Researcher: The target is an iron chaperone from Devosia sp.

Target sequence: MTVEPDNAGVAGSAAVDAYLARTPEPFRQAMADIRALLRSAAPDAREALVYGVPGIRQKGPLVCYAAFKAHCGFYPMDPVLLERFAPELTGFKTAKGTIQFTPDQPVPADLILRIVAARLEQDKAKGGRRG

Starting minibinder: ESEEIVREYRETYKDGSERIVTVTQEELNGETVYVFQEEYITPDGNVDYEFEFVAFPEEEPVLQ

Predicted complex (target, then binder):
Amino acid sequence: MTVEPDNAGVAGSAAVDAYLARTPEPFRQAMADIRALLRSAAPDAREALVYGVPGIRQKGPLVCYAAFKAHCGFYPMDPVLLERFAPELTGFKTAKGTIQFTPDQPVPADLILRIVAARLEQDKAKGGRRG
Amino acid sequence: ESEEIVREYRETYKDGSERIVTVTQEELNGETVYVFQEEYITPDGNVDYEFEFVAFPEEEPVLQ
């Protein structure tokens, strides 16, 4: 049995479109705002569903984001990186690779852009981890 | 040390590389959370990438 947490080889942007279409307002706009920021910050990354939620990837997943019943999540997907930005997150509930937010208190755009930039630097250093 | 593996998914590719997804149930400040850890292991046995993704129970994403 093959586990396919993301199906990035299949029209990933269409899958993200469908996710947003199923998401009610005001959560849909919050997802669309993050999506636009990610497209700007990582123009070469591919859109995909990661564990059923929207995200972007190059070799592996970079970040993802999600809408739930009562809140949203933004996922830097690296708990060490999350700790680096912790002083800027004092208004948000956080845990390991997760930042919770609501549409009326979104994660600041500048912070999202810097998180994505840091993830892209880690991605560029792939292979360099091996020496 | 109360981490408990709830699910494990493993895919082995033709070149011998592997993708391993482990879901662990943990307590974080009195709340139950699910921690998703993914590793991609090259045919040489080296970790190419890894990440963590945390979901609260009411936020349980699709695990597939």

Modeller: Every structure and binding effect here is a computed prediction, not a measurement.

Researcher: What do the binder mutations E11D and E52R do?

Modeller: The pair is predicted to bind worse. One shortens an acid in strand 1, the other reverses a charge in strand 4. Neither the start nor this candidate has a reliable placement on the target, so contacts offer no explanation. The start remains the baseline.

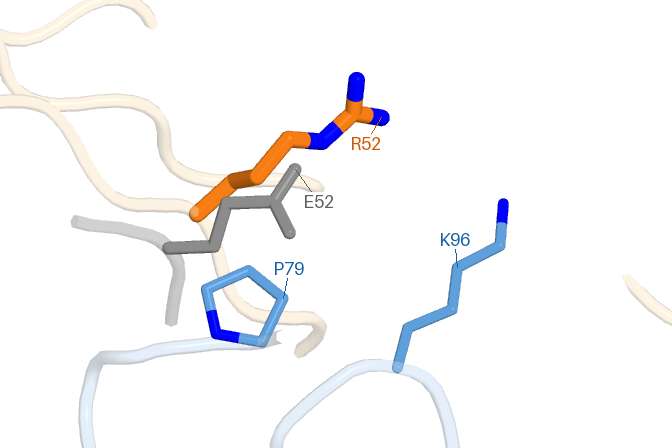
E52R near target Pro79 and Lys96, with the old side chain gray, the new one orange and target residues blue. These views use one predicted model apiece and draw its polar contacts as dashes; the description keeps to bonds found in a majority of the models.

Researcher: And E31L, in strand 3?

Modeller: Replacing this acid with a hydrophobic side chain is computed to be unfavorable. The binding position is still too uncertain to say why.

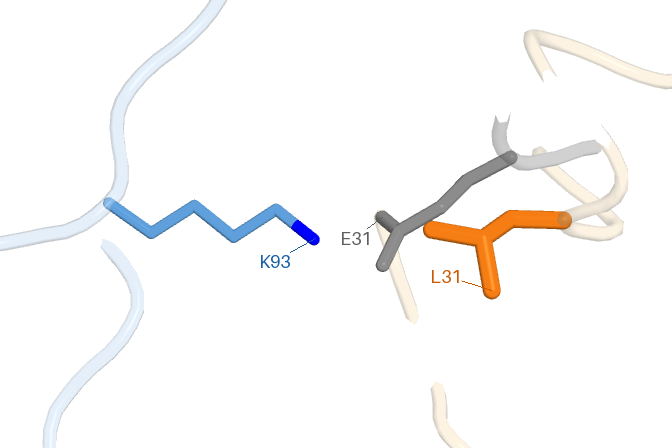
E31L near target Lys93.

Researcher: What about R19N with E52R?

Modeller: This candidate is less likely to bind, by the model. It removes a positive charge from strand 2 and adds one to strand 4, again without a dependable placement.

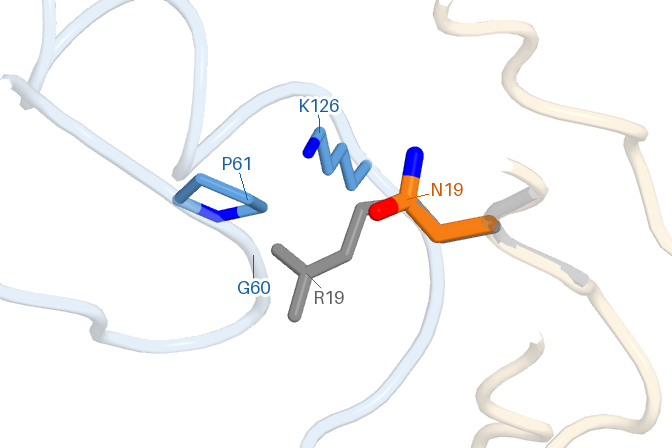
R19N near target Gly60, Pro61 and Lys126, with the old binder overlaid on the new pose.

Researcher: How does Q64W fare, at the binder's tail?

Modeller: It is predicted to bind better and becomes the baseline. The binder now takes a defined position, though Trp64 itself makes no consistent target contact, so its role is unclear.

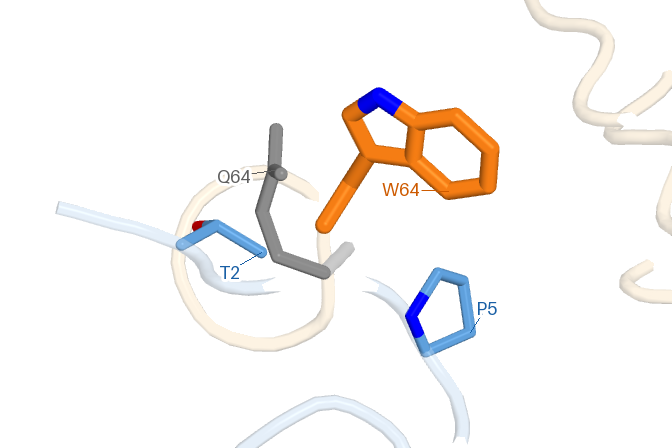
Q64W near target Thr2 and Pro5, with the old binder overlaid on the new pose.

Researcher: What happens with E31D and E52G?

Modeller: They are predicted to be harmful. In the baseline, binder Glu31 forms a salt bridge with target Lys93, and binder Glu52 rests against target Pro79. The candidate loses its defined position. Aspartate's shorter reach or glycine's flexibility in a strand could be responsible.

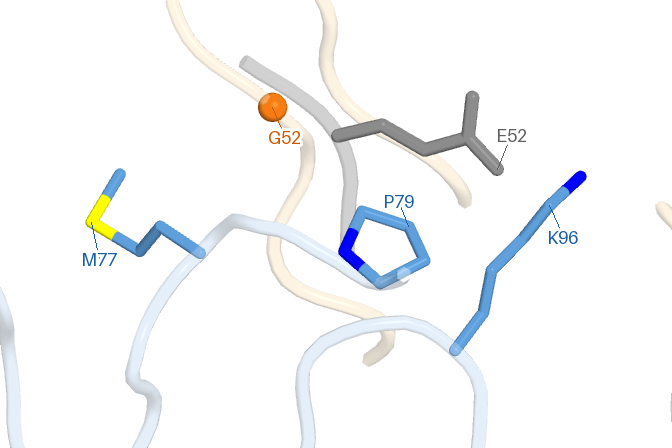
E52G near target Met77, Pro79 and Lys96.

Researcher: Suppose we combine Y9K and F51A?

Modeller: That is predicted to bind far better, and both enter the baseline. In strand 1, binder Tyr9 has no consistent contact, and Lys9 only grazes target Met1. In strand 4, binder Phe51 lies against target Tyr51, Pro61 and Met77, while Ala51 keeps only Met77.

Binder Tyr49 leaves the target's Lys59 to Pro61 loop, but binder Tyr40 and Asp48 gain target Arg130, and binder Tyr13 gains target Gly131. The smaller side chain may let the sheet settle differently, though neither mutation appears alone.

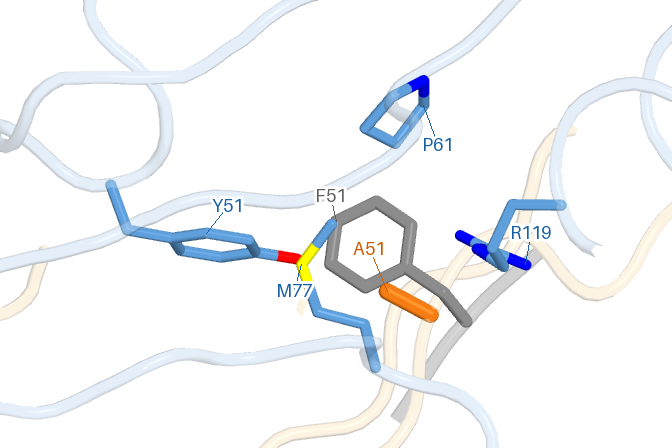
F51A among target Tyr51, Pro61, Met77 and Arg119.

Researcher: What does W64V do?

Modeller: It is predicted to be harmless, with no clear gain, so Trp64 stays. Binder Trp64 now makes a backbone hydrogen bond with target Tyr51. Valine keeps that bond and adds packing there, suggesting that a large ring is unnecessary.

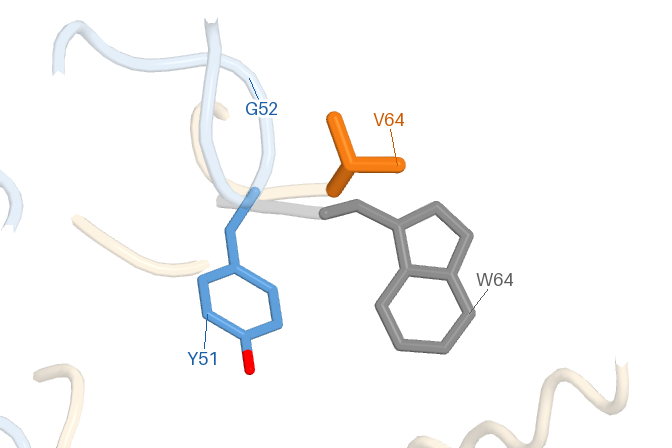
W64V beside target Tyr51 and Gly52.

Researcher: And F56M with E59R, in the loop after strand 4?

Modeller: They are predicted to destabilize the complex greatly. Binder Phe56 sits against target Lys93, Ala95 and Gln100. Binder Glu59 lies against target Phe68 and His71, and hydrogen bonds to His71, Tyr75 and Gln100.

The candidate shifts position, putting Met56 on target Val53 and Tyr75, and Arg59 near the like charge of target Lys69. Arginine probably cannot replace an acid as a hydrogen bond acceptor, but Met56 may share the blame.

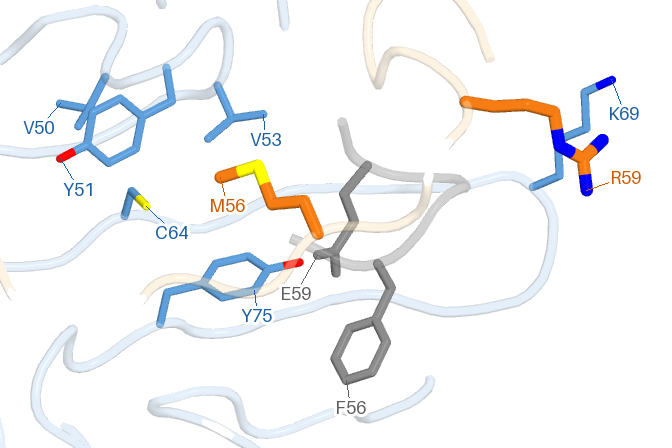
F56M and E59R near target Val53, Lys69 and Tyr75, with the old binder overlaid on the new pose.

Researcher: How about E38W and F53L?

Modeller: The model makes this candidate far less likely to bind. Binder Glu38, in strand 3, hydrogen bonds to target Tyr51. Binder Phe53, in strand 4, nestles among target Tyr51, Tyr75, Met77 and Gly97. With the mutations, no reliable placement remains. Tryptophan may be too bulky, or leucine too small.

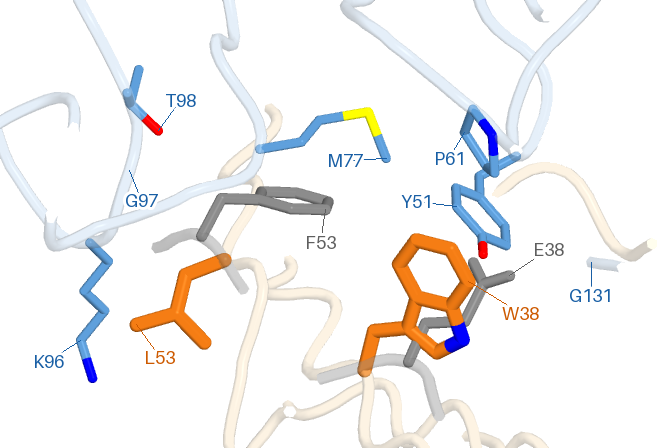
F53L and E38W near target Tyr51, Pro61, Met77 and Gly97.

Researcher: What if F53L comes with A51M?

Modeller: That is predicted to bind much worse. Binder Leu53 keeps target Tyr51 and Tyr75 but loses Met77 and Gly97. Binder Met51 reaches target Pro61 as well as Met77. Binder Tyr49 returns to target Gly60 and Pro61, while binder Asp48 loses target Arg130. This resembles the arrangement with Phe51, hinting that bulk there is unwelcome, although Leu53 could explain the loss.

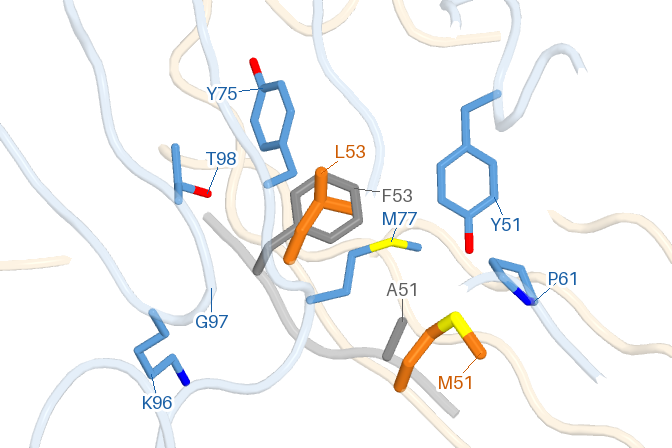
F53L and A51M near target Tyr51, Pro61, Tyr75 and Met77.

Researcher: What do E11L and E59D give?

Modeller: Together they are computed to be unfavorable. Binder Leu11 trades a like-charge approach to target Glu4 for packing on target Val3. Binder Asp59 keeps hydrogen bonds to target His71 and Gln100 but misses Tyr75, and binder residues 62 to 64 lose contacts. New salt bridges to target Lys93 and Lys96 do not compensate. Aspartate may simply be too short.

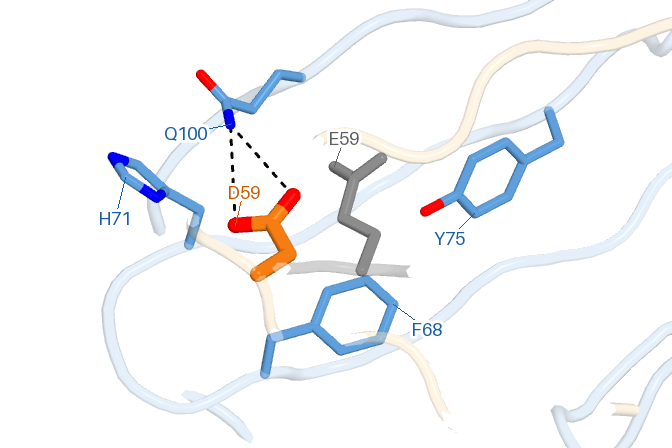
E59D near target Phe68, His71, Tyr75 and Gln100.

Researcher: And E59I alone?

Modeller: It is predicted to be very harmful. Binder Ile59 still touches target Phe68, but its side chain cannot hydrogen bond to His71, Tyr75 or Gln100. Binder Trp64 also loses its backbone bond to target Tyr51. Glutamate's polar tip appears to anchor this loop.

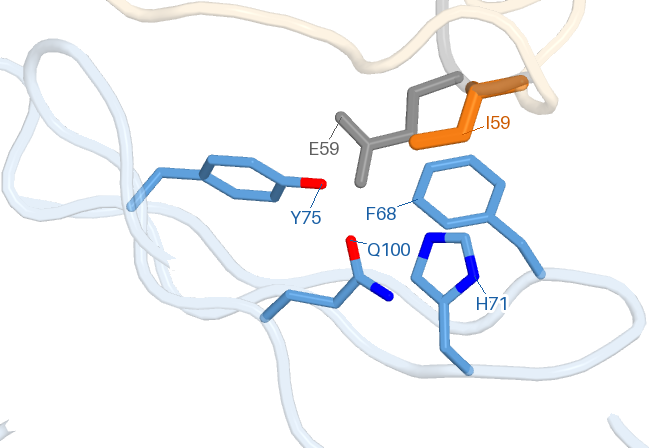
E59I near target Phe68, His71, Tyr75 and Gln100.

Researcher: What about E38R with V54G?

Modeller: The pair is predicted to bind far worse, with no dependable placement. In the baseline, binder Val54 rests on target Ala95 and Lys96, and its backbone hydrogen bonds to Lys96 and Thr98. Glycine removes the side chain and may loosen strand 4. Binder Arg38 may also be a poor substitute for glutamate beside target Tyr51.

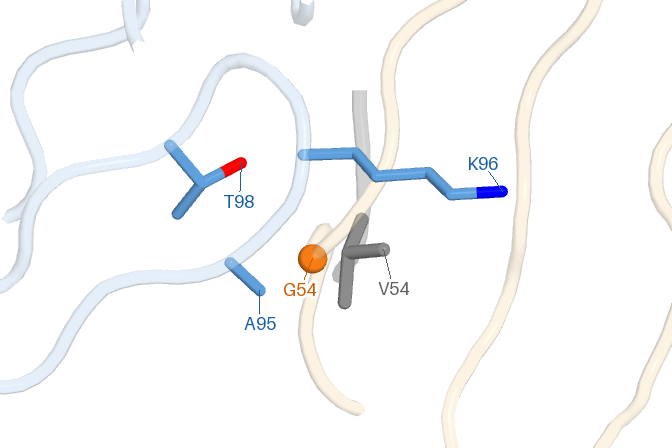
V54G near target Ala95, Lys96 and Thr98, with the candidate overlaid on the baseline's pose.

Researcher: How do F36A and L63F behave?

Modeller: They are computed to be strongly unfavorable. In strand 3, binder Ala36 still touches target Tyr51, with less surface to offer than phenylalanine. In the tail, binder Leu63 lies on target Val53, whereas Phe63 only brushes Tyr51. The binder shifts and loses contacts with target Arg130 and Gly131. Either size change could upset the fit.

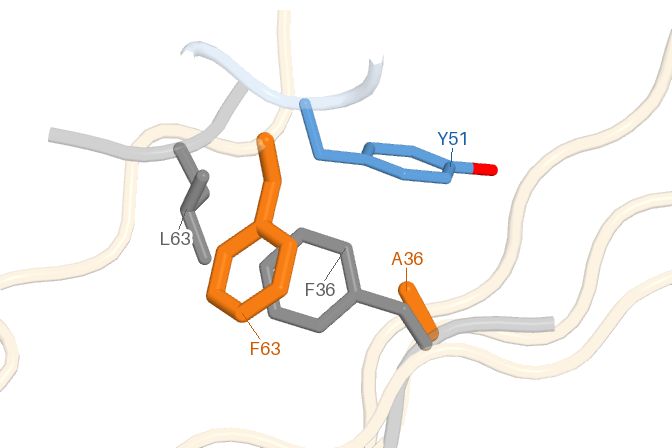
L63F and F36A near target Tyr51, with the old binder overlaid on the new pose.

Researcher: And F36Y with D48T?

Modeller: These are predicted to be helpful, and both join the baseline. Binder Tyr36 keeps a ring against target Tyr51. In strand 4, binder Thr48 gives up aspartate's salt bridge with target Arg130 and leans on target Lys126. Binder Tyr40 moves from target Arg130 to Arg129, and binder Glu38 gains target Pro61. The new packing may outweigh lost charge pairing, but neither mutation can take sole credit.

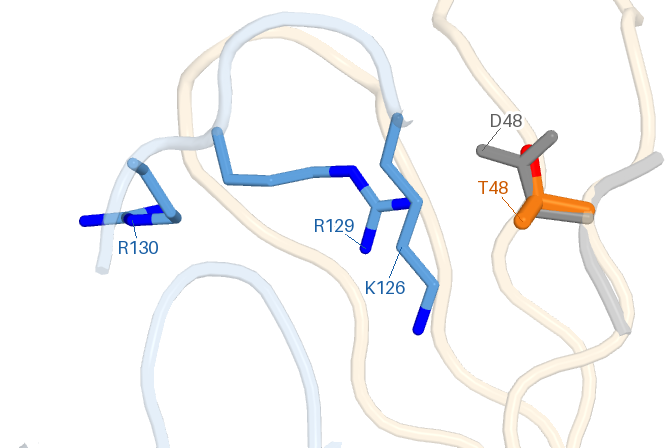
D48T near target Lys126, Arg129 and Arg130.

Researcher: What does T48E do?

Modeller: It is predicted to bind worse. Binder Glu48 keeps target Lys126, and adds a salt bridge to Arg129 and a hydrogen bond to the Gly127 backbone. Meanwhile, binder Leu63 loses target Phe68 and Tyr75. Charge pairing with the target's tail may be worth less than that hydrophobic packing.

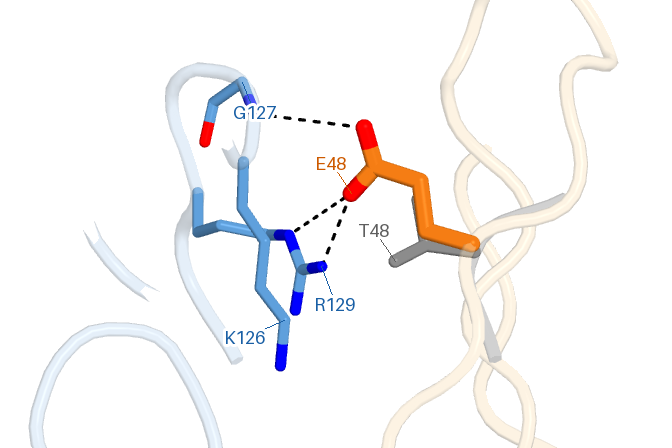
T48E near target Lys126, Gly127 and Arg129.

Researcher: And W64Q?

Modeller: Restoring glutamine is predicted to destabilize the complex. Binder Trp64 makes backbone hydrogen bonds with target Tyr51 and Gly52, while Gln64 holds no lasting contact, and binder Leu63 loses target Phe68. Since valine also keeps the Tyr51 bond, a hydrophobic side chain may help position the tail.

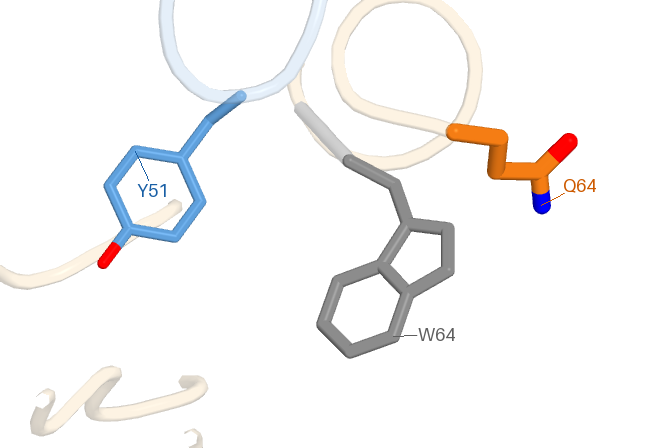
W64Q near target Tyr51.

Researcher: Which design comes out best overall?

Modeller: The one carrying Y9K, F36Y, D48T, F51A and Q64W. It is predicted to bind far better than the start, with a confidently modelled interface.

Its sequence: ESEEIVREKRETYKDGSERIVTVTQEELNGETVYVYQEEYITPDGNVTYEAEFVAFPEEEPVLW

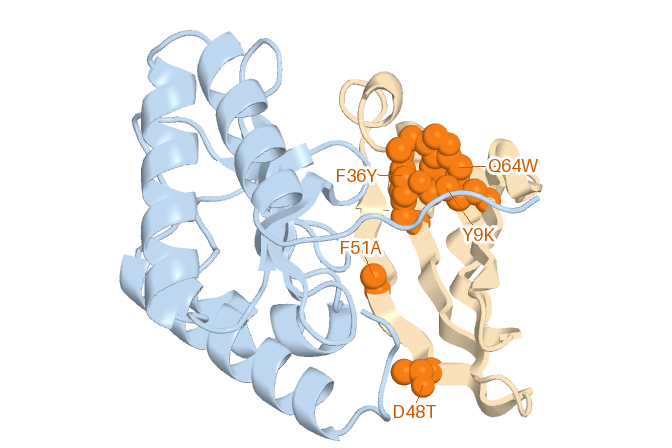
The final complex, with the target pale blue, the binder pale orange and side chains that differ from the start as orange spheres.

Researcher: What does this target want from a binder?

Modeller: The predictions favor a strand whose backbone pairs with target Met77 and Lys96, through binder Glu52 and Val54. Binder Phe53 fills the patch around target Tyr51, Tyr75 and Met77, with Tyr36 and Glu38 also meeting Tyr51. The following loop offers Phe56 to target Ala95 and Gln100, and Glu59 to target His71, Tyr75 and Gln100. The tail does best with leucine at 63 and tryptophan or valine at 64.

The clearest things to avoid on the binder are isoleucine at 59, glutamine at 64 and glutamate in place of Thr48, despite its extra salt bridge. Evidence from paired mutations is less certain, but it argues against bulk at 51, shrinking 36 or 53, replacing Glu38, and glycine in strand 4.